# Mutating a minibinder against a Haladaptatus DUF7344 protein

The target is a DUF7344 domain-containing protein from unclassified Haladaptatus.

Target sequence: MSGRYHPSDDDTNQPATTVPHRSDLDIVLRAVNHPYRRHVLRYLESAADPQPVADIAAAVIDAIDQQTYSERQQLAIVLRHRHLPLLTDAELIERTDRDLITATEMTSDAMQLLETARDYFD

Starting binder sequence: SKKEYERKAKELVKLFKEGKLPEDDREILKEERSAFKSEEDFINYLVEAFEEGYGDYYREIAEAALNN

Folding the sequences together gives this model.
Amino acid sequence: MSGRYHPSDDDTNQPATTVPHRSDLDIVLRAVNHPYRRHVLRYLESAADPQPVADIAAAVIDAIDQQTYSERQQLAIVLRHRHLPLLTDAELIERTDRDLITATEMTSDAMQLLETARDYFD
Amino acid sequence: SKKEYERKAKELVKLFKEGKLPEDDREILKEERSAFKSEEDFINYLVEAFEEGYGDYYREIAEAALNN
Repeated sequence: MSGRYHPSDDDTNQPATTVPHRSDLDIVLRAVNHPYRRHVLRYLESAADPQPVADIAAAVIDAIDQQTYSERQQLAIVLRHRHLPLLTDAELIERTDRDLITATEMTSDAMQLLETARDYFD
Repeated sequence: SKKEYERKAKELVKLFKEGKLPEDDREILKEERSAFKSEEDFINYLVEAFEEGYGDYYREIAEAALNN
């Protein structure tokens, strides 16, 4: 099921703030609290160019439990309707075209946070 | 609760099958449904999505139908 996005506001008048806008920590933690979404981020972090959703699905399919999604086309549907929107809402990815996806500068920050947490609990 | 999300997911699927959703929503759910071999797997997927706070729009539609 896709997150049917209702445009929140069309107010383009941004407050003049000196603090860079960052996603809510809870939103980011929820977004990375799924192995498929972490695999997506790892793939995109290493990619030089924006990636088609089909290529993301192809890269991820072998790393996940295939009992639920045995083909990359099935995974691509679920990525497009659930996982990619969740990552977009956390500002961890963005669309550069209809089906082209790229990481953001927050991607490496989120992945570093996860790596640090893993090392701490090692 | 998971049981409450399960009830809402089943109601959403019922509305979908009865054609009682707007056309755009039906097309989206038709595509998502096609990723699963069974209705039960689709319902489980919806429950997991609802547990993550994803799909609030659809969950609210199902809730409204259940409370009518």

All structures and outcomes here are computed predictions about the interface, not measurements.

## The target's N-terminus and arginines

Binder Phe50, in helix 3, only grazes target Met1. How does F50Y compare with the parent sequence, here the starting binder, on predicted binding?

It falls behind, and the complex cannot be modelled with confidence. The added hydroxyl may disturb the binder's own packing, since so faint a target contact explains little.

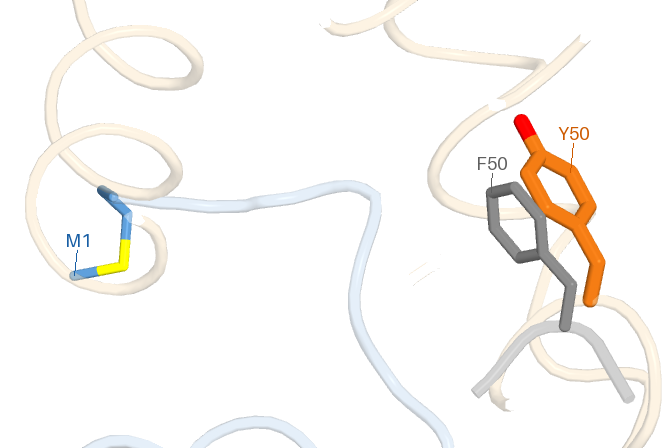
F50Y near target Met1, with the old side chain in gray, the new one in orange and target residues in blue. Each close-up shows one of several predicted models, with close polar atoms joined by dashes; the text goes by what most predictions agree on, which may be fewer bonds.

Binder Asp56, in helix 4, has no lasting contact with the target. Is the D56S design predicted to bind more strongly?

No, it appears comparable, and the parent sequence stays. Ser56 makes no lasting contact either. Elsewhere, binder Phe36 loses its packing against target Tyr69, and binder Tyr54 against target Pro85, which suggests that these contacts are dispensable.

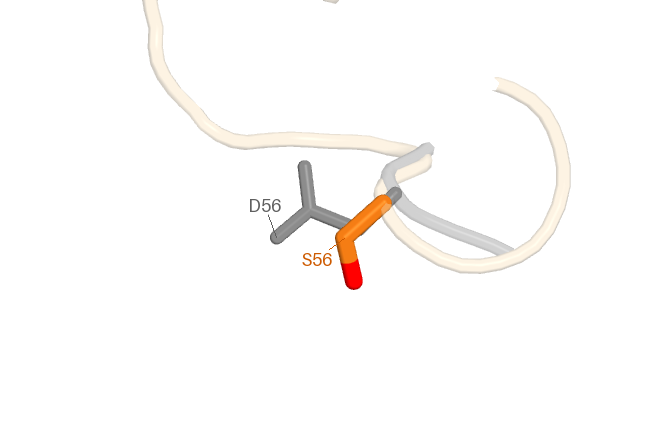
D56S, with no target residue near enough to draw.

Binder Asp25, in helix 2, forms a salt bridge with target Arg4, while binder Glu52, in helix 3, bridges target Arg37 and Arg82. Do D25N and E52L together weaken or strengthen the modelled grip?

They weaken it greatly, leaving no reliable placement for the binder. Both mutations remove a negative charge facing arginine, a likely cause, but their shares cannot be separated.

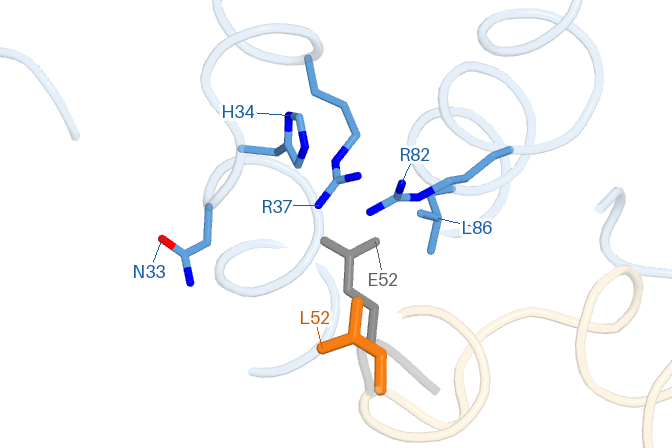
E52L, overlaid on the parent's pose, near target Arg37, Arg82 and Leu86.

Binder Glu31, in helix 2, lies against target Ile77 and His81 and hydrogen bonds to that histidine. Binder Ala49, in helix 3, just brushes target Arg82. How does a design with E31Y and A49L stack up in the prediction?

It lands far behind the parent sequence, with an uncertain binding arrangement. Tyrosine removes a carboxylate, and leucine may crowd the space beside Arg82. Either or both could be responsible.

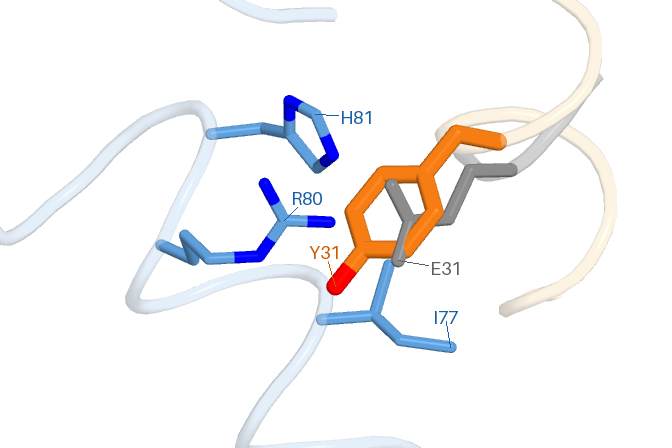
E31Y, overlaid on the parent's pose, near target Ile77, Arg80 and His81.

Binder Tyr45, in helix 3, rests against target Val78 and Arg82. Is Y45D expected to give stronger binding?

No, binding appears weaker, and the binder's position becomes doubtful. An acid near arginine may look attractive, but aspartate probably cannot replace the broad surface that tyrosine offers to the valine and the arginine side chain.

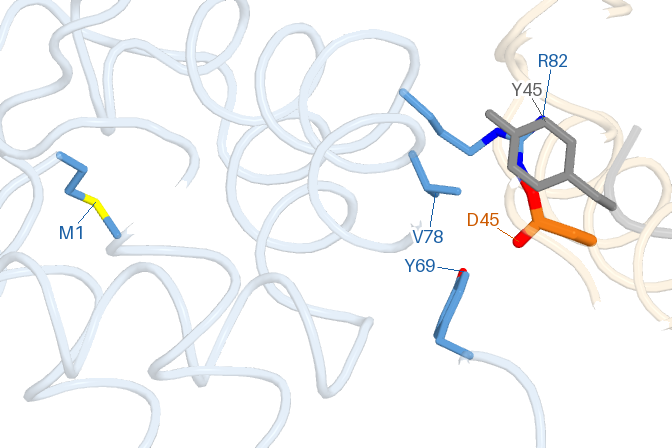
Y45D near target Tyr69, Val78 and Arg82.

Binder Leu12, in helix 1, makes only glancing contact with target Met1. What does L12M do to the predicted grip?

It weakens it, and no trustworthy complex emerges. The contacts do not explain this, although a more flexible methionine might support the binder's fold less well.

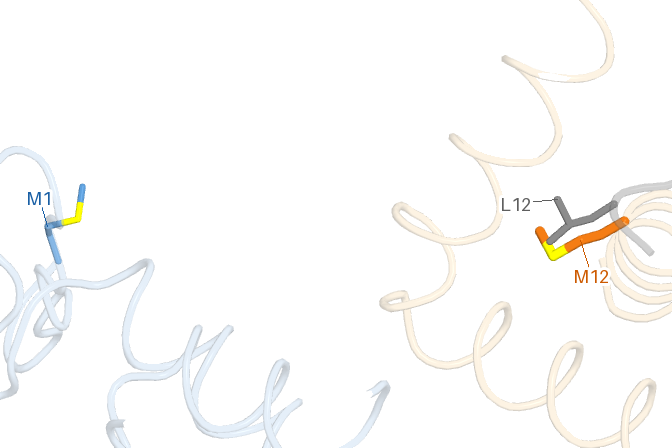
L12M near target Met1.

Binder Glu52 pairs with both Arg37 and Arg82 of the target. Where does E52Q stand against the parent sequence on computed binding?

It stands far behind, without a dependable docking position. Glutamine keeps nearly the same size and can still form hydrogen bonds, but it is neutral. This single mutation therefore points to negative charge as what the two arginines need.

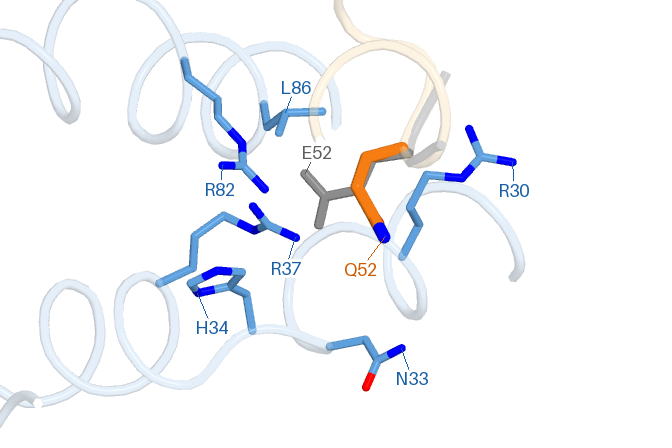
E52Q, overlaid on the parent's pose, near target His34, Arg37 and Arg82.

## Around target His81 and Arg82

Binder Glu31 touches target Ile77 and hydrogen bonds to target His81. Is the E31K design predicted to hold the target more tightly?

No, it appears to bind much more weakly, and the model cannot place it confidently. Lysine cannot accept a hydrogen bond as a carboxylate does, and its positive charge probably suits this arginine-rich stretch of the target poorly.

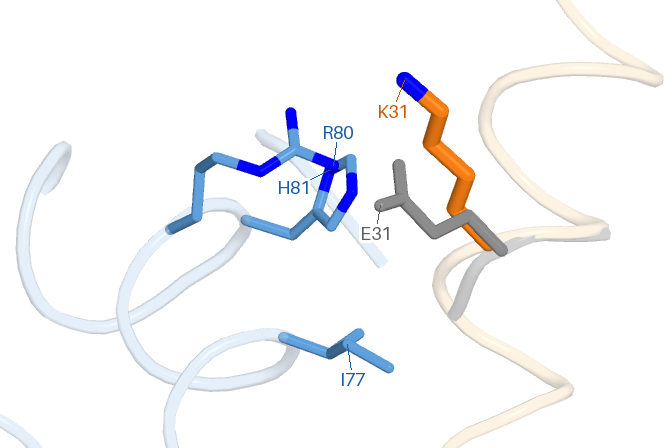
E31K, overlaid on the parent's pose, near target Ile77, Arg80 and His81.

Binder Glu52 reaches target Arg37 and Arg82 with a long acidic side chain. Does E52D, one carbon shorter, loosen or tighten the modelled grip?

It tightens it greatly, and this design becomes the parent sequence. Asp52 keeps both salt bridges and also packs against Arg82. Binder Ala49 now presses on Arg82 too, and binder Ile28 meets target His81. Meanwhile, binder Tyr54 gives up its hydrogen bond to the His81 backbone and its contacts with target Pro85 and Leu86. The shorter acid may let the binder settle closer around Arg82 while keeping the charge pairing.

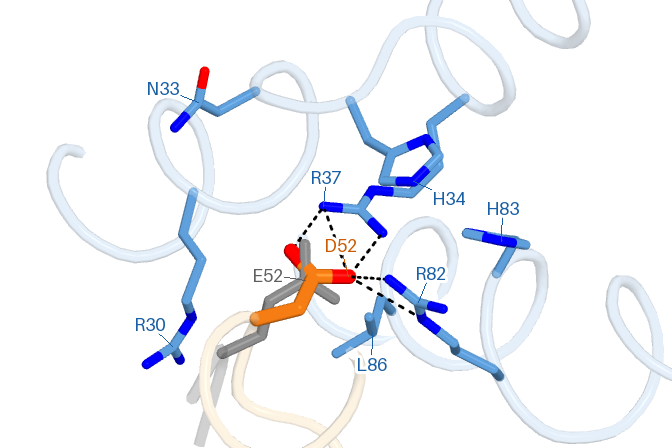
E52D near target Arg37, Arg82 and His83.

In this parent sequence, binder Asp25 has no persistent partner on the target. How does D25P measure up on predicted binding?

It trails by a wide margin. Pro25 has no persistent partner either, so direct contacts do not account for the drop. Proline lacks a backbone NH and may distort helix 2, which carries the residues facing target His81. The lost negative charge could also matter.

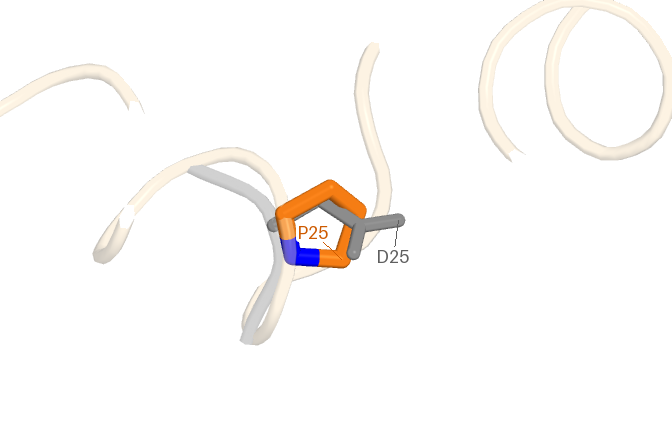
D25P, with the old binder overlaid on the new pose and no target residue near enough to draw.

Binder Asp25 makes no regular target contact, whereas binder Asp52 bridges target Arg37 and Arg82 and packs against the latter. Is a design with D25V and D52E predicted to bind more strongly?

No, it appears to bind far more weakly. Val25 finds no regular contact, and Glu52 retains both salt bridges but loses the packing against Arg82. Reversing the earlier gain at position 52 plausibly accounts for much of the loss, though valine may contribute.

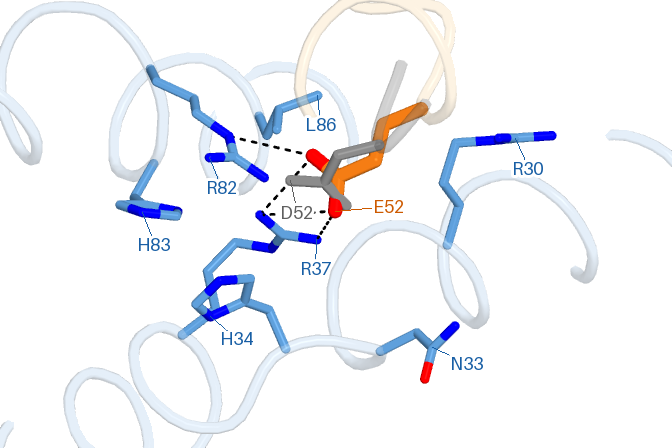
D52E near target Arg37, Arg82 and His83.

Binder Tyr54, in the loop after helix 3, sits against target His81 and Arg82. Does Y54M weaken or strengthen the expected hold?

It weakens it sharply. Met54 touches target Leu86 instead, and binder Ala49 and Asp52 both lose their packing against Arg82, with Asp52 gaining contact with Leu86. A flat aromatic ring suits histidine and arginine, and it may hold this whole cluster in place better than a flexible methionine.

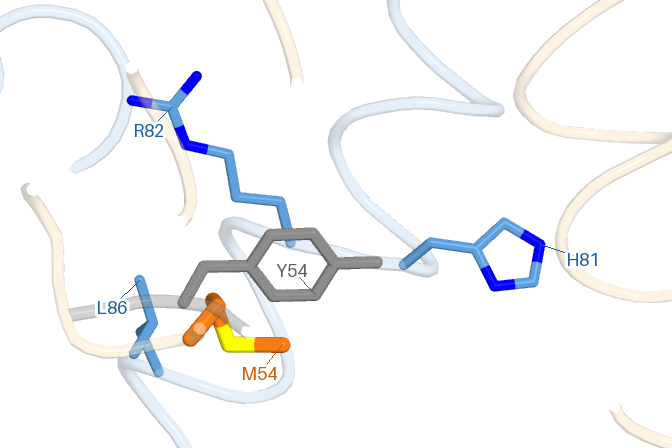
Y54M near target His81, Arg82 and Leu86.

Binder Glu31 now rests on target Ile77 and hydrogen bonds to target His81, while binder Tyr57, in helix 4, has no sustained target contact. How does a design with E31D and Y57D rank on modelled binding?

It comes out ahead and becomes the parent sequence, carrying both mutations forward along with E52D. Asp31 keeps the hydrogen bond and the Ile77 contact and adds packing against His81. Asp57 makes no sustained contact. A shorter acid may fit the histidine more snugly, and extra negative charge may complement the target's arginines, but neither mutation is tested alone.

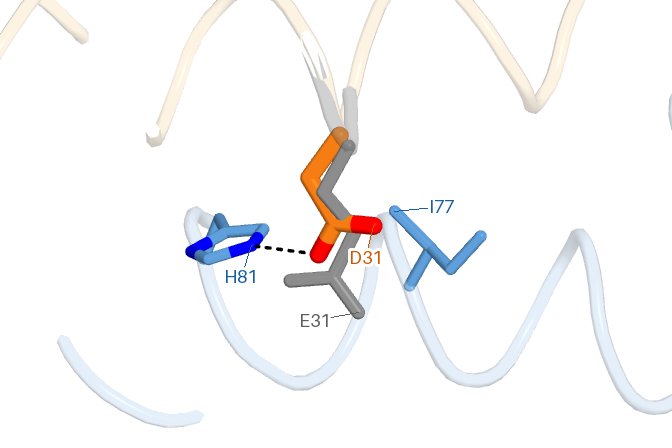
E31D near target Ile77 and His81.

## Beside target Ile77 and Val78

Binder Glu32, in helix 2, leans on target His81. Does the prediction give E32L stronger binding?

No, it appears about equal, so the parent sequence is kept. Leu32 touches both His81 and target Val78, but binder Tyr54 loses its contact with His81. The gain and loss may cancel, and a charge seems unnecessary at position 32.

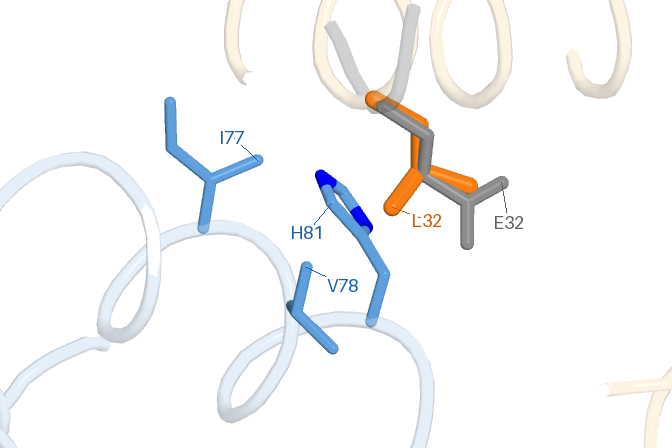
E32L near target Ile77, Val78 and His81.

Binder Phe36, in the loop after helix 2, now only skims target Val78. Which way does F36Q move the predicted grip?

It makes it much weaker, and the modelled complex becomes unreliable. That light contact hardly explains so large an effect. The phenyl ring may brace the loop or contribute to a nonpolar patch in a way that polar glutamine cannot.

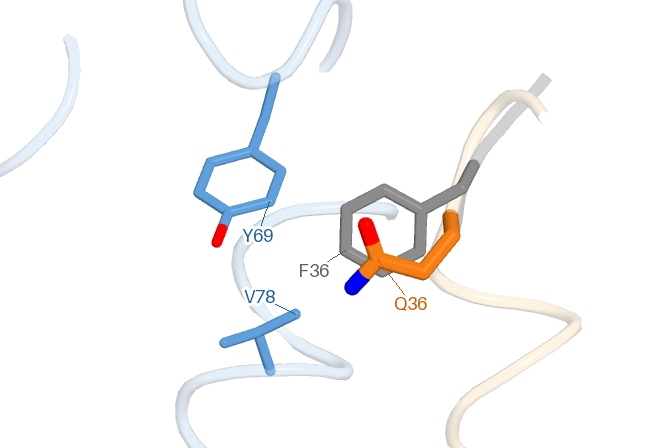
F36Q, overlaid on the parent's pose, near target Tyr69 and Val78.

Binder Tyr45 still lies across target Val78 and Arg82. How does Y45F fare against the parent sequence on computed binding?

It falls far behind, with no convincing bound position. Phenylalanine keeps the ring and lacks only the hydroxyl. Together with Y45D, this suggests that the site needs both the ring and its polar tip, although no hydrogen bond from Tyr45 to the target is seen to explain why.

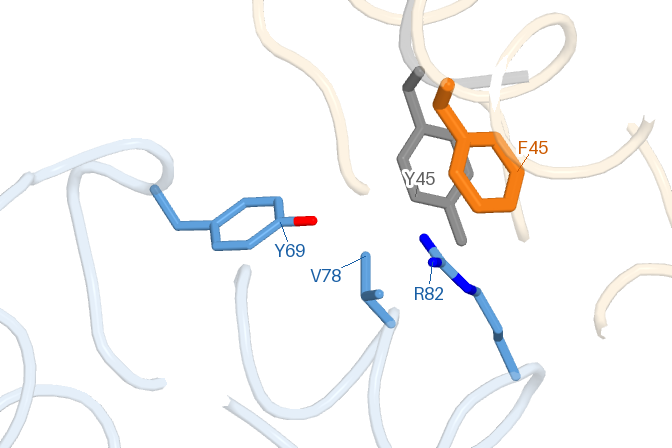
Y45F, overlaid on the parent's pose, near target Tyr69, Val78 and Arg82.

Binder Glu32 contacts target His81, and binder Phe36 lightly touches target Val78. Are E32L and F36Q together expected to strengthen binding?

No, binding appears much weaker, and the binder's placement is unresolved. E32L alone is roughly neutral while F36Q alone is very costly, so glutamine is the likely cause, and leucine does not compensate for it.

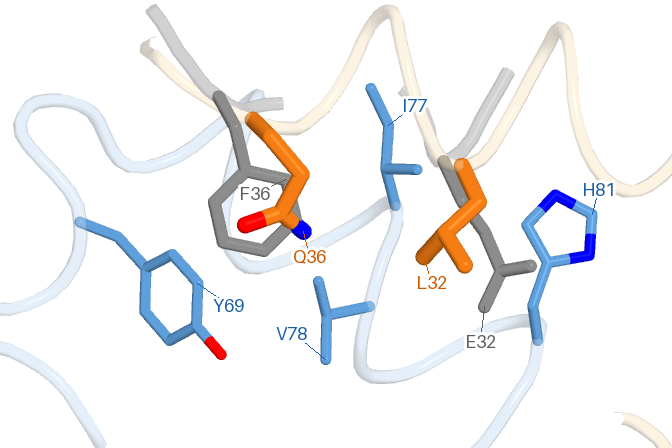
E32L and F36Q, overlaid on the parent's pose, near target Tyr69, Ile77, Val78 and His81.

Binder Asp31 fits against target Ile77 and His81, with a hydrogen bond to the histidine. Does D31N strengthen or weaken the modelled grip?

It weakens it severely, leaving little confidence in how the proteins meet. Asparagine has almost the same shape but no charge, and it is a weaker hydrogen bond acceptor. Along with the lysine and tyrosine designs, this suggests that position 31 needs a carboxylate.

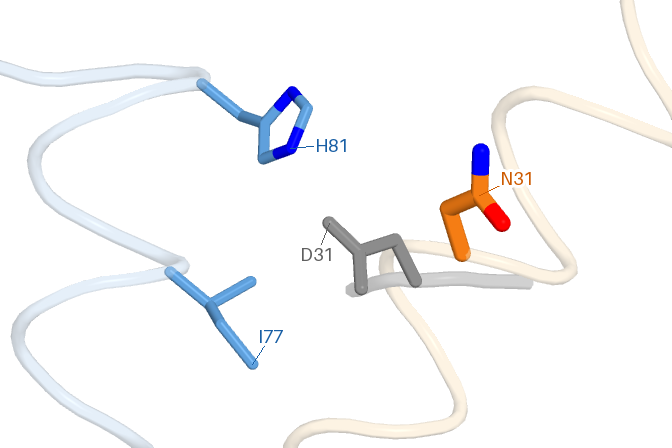
D31N near target Ile77 and His81.

## The whole interface

The best design carries E31D, E52D and Y57D. It is predicted to bind far better than the starting binder, and its interface is modelled with confidence.

Final binder sequence: SKKEYERKAKELVKLFKEGKLPEDDREILKDERSAFKSEEDFINYLVEAFEDGYGDDYREIAEAALNN

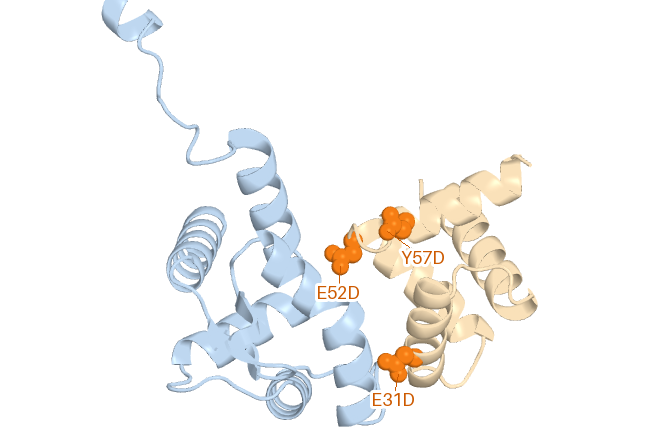
The final complex, with the target in pale blue, the binder in pale orange and side chains that differ from the start as orange spheres.

The predictions favor a binder that surrounds target His81 and Arg82 with short acids and aromatic rings. At binder position 52 they favor aspartate over glutamate, bridging target Arg37 and Arg82. At position 31 they favor an acid that hydrogen bonds to His81, with the evidence for aspartate in particular tied to the accompanying Y57D. They also favor tyrosine at 45, across target Val78 and Arg82, and at 54, against His81 and Arg82.

Other binder residues complete the modelled interface. Glu48 forms a salt bridge with Arg82 and a hydrogen bond with target His34, and the small Ala49 sits against Arg82. Ile28 and Glu32 touch His81, while Ala35 meets target Gln74 and Ile77. Leucine at 32 and serine at 56 are each tolerated without a predicted gain.

The predictions argue against neutralizing the acids at 31 and 52, placing a positive charge at 31, or stripping the ring or hydroxyl from Tyr45. They likewise disfavor methionine at 54 and proline at 25. They favor keeping binder Leu12, Phe36 and Phe50 as well, since the substitutions tried there weaken predicted binding even though these residues hardly touch the target.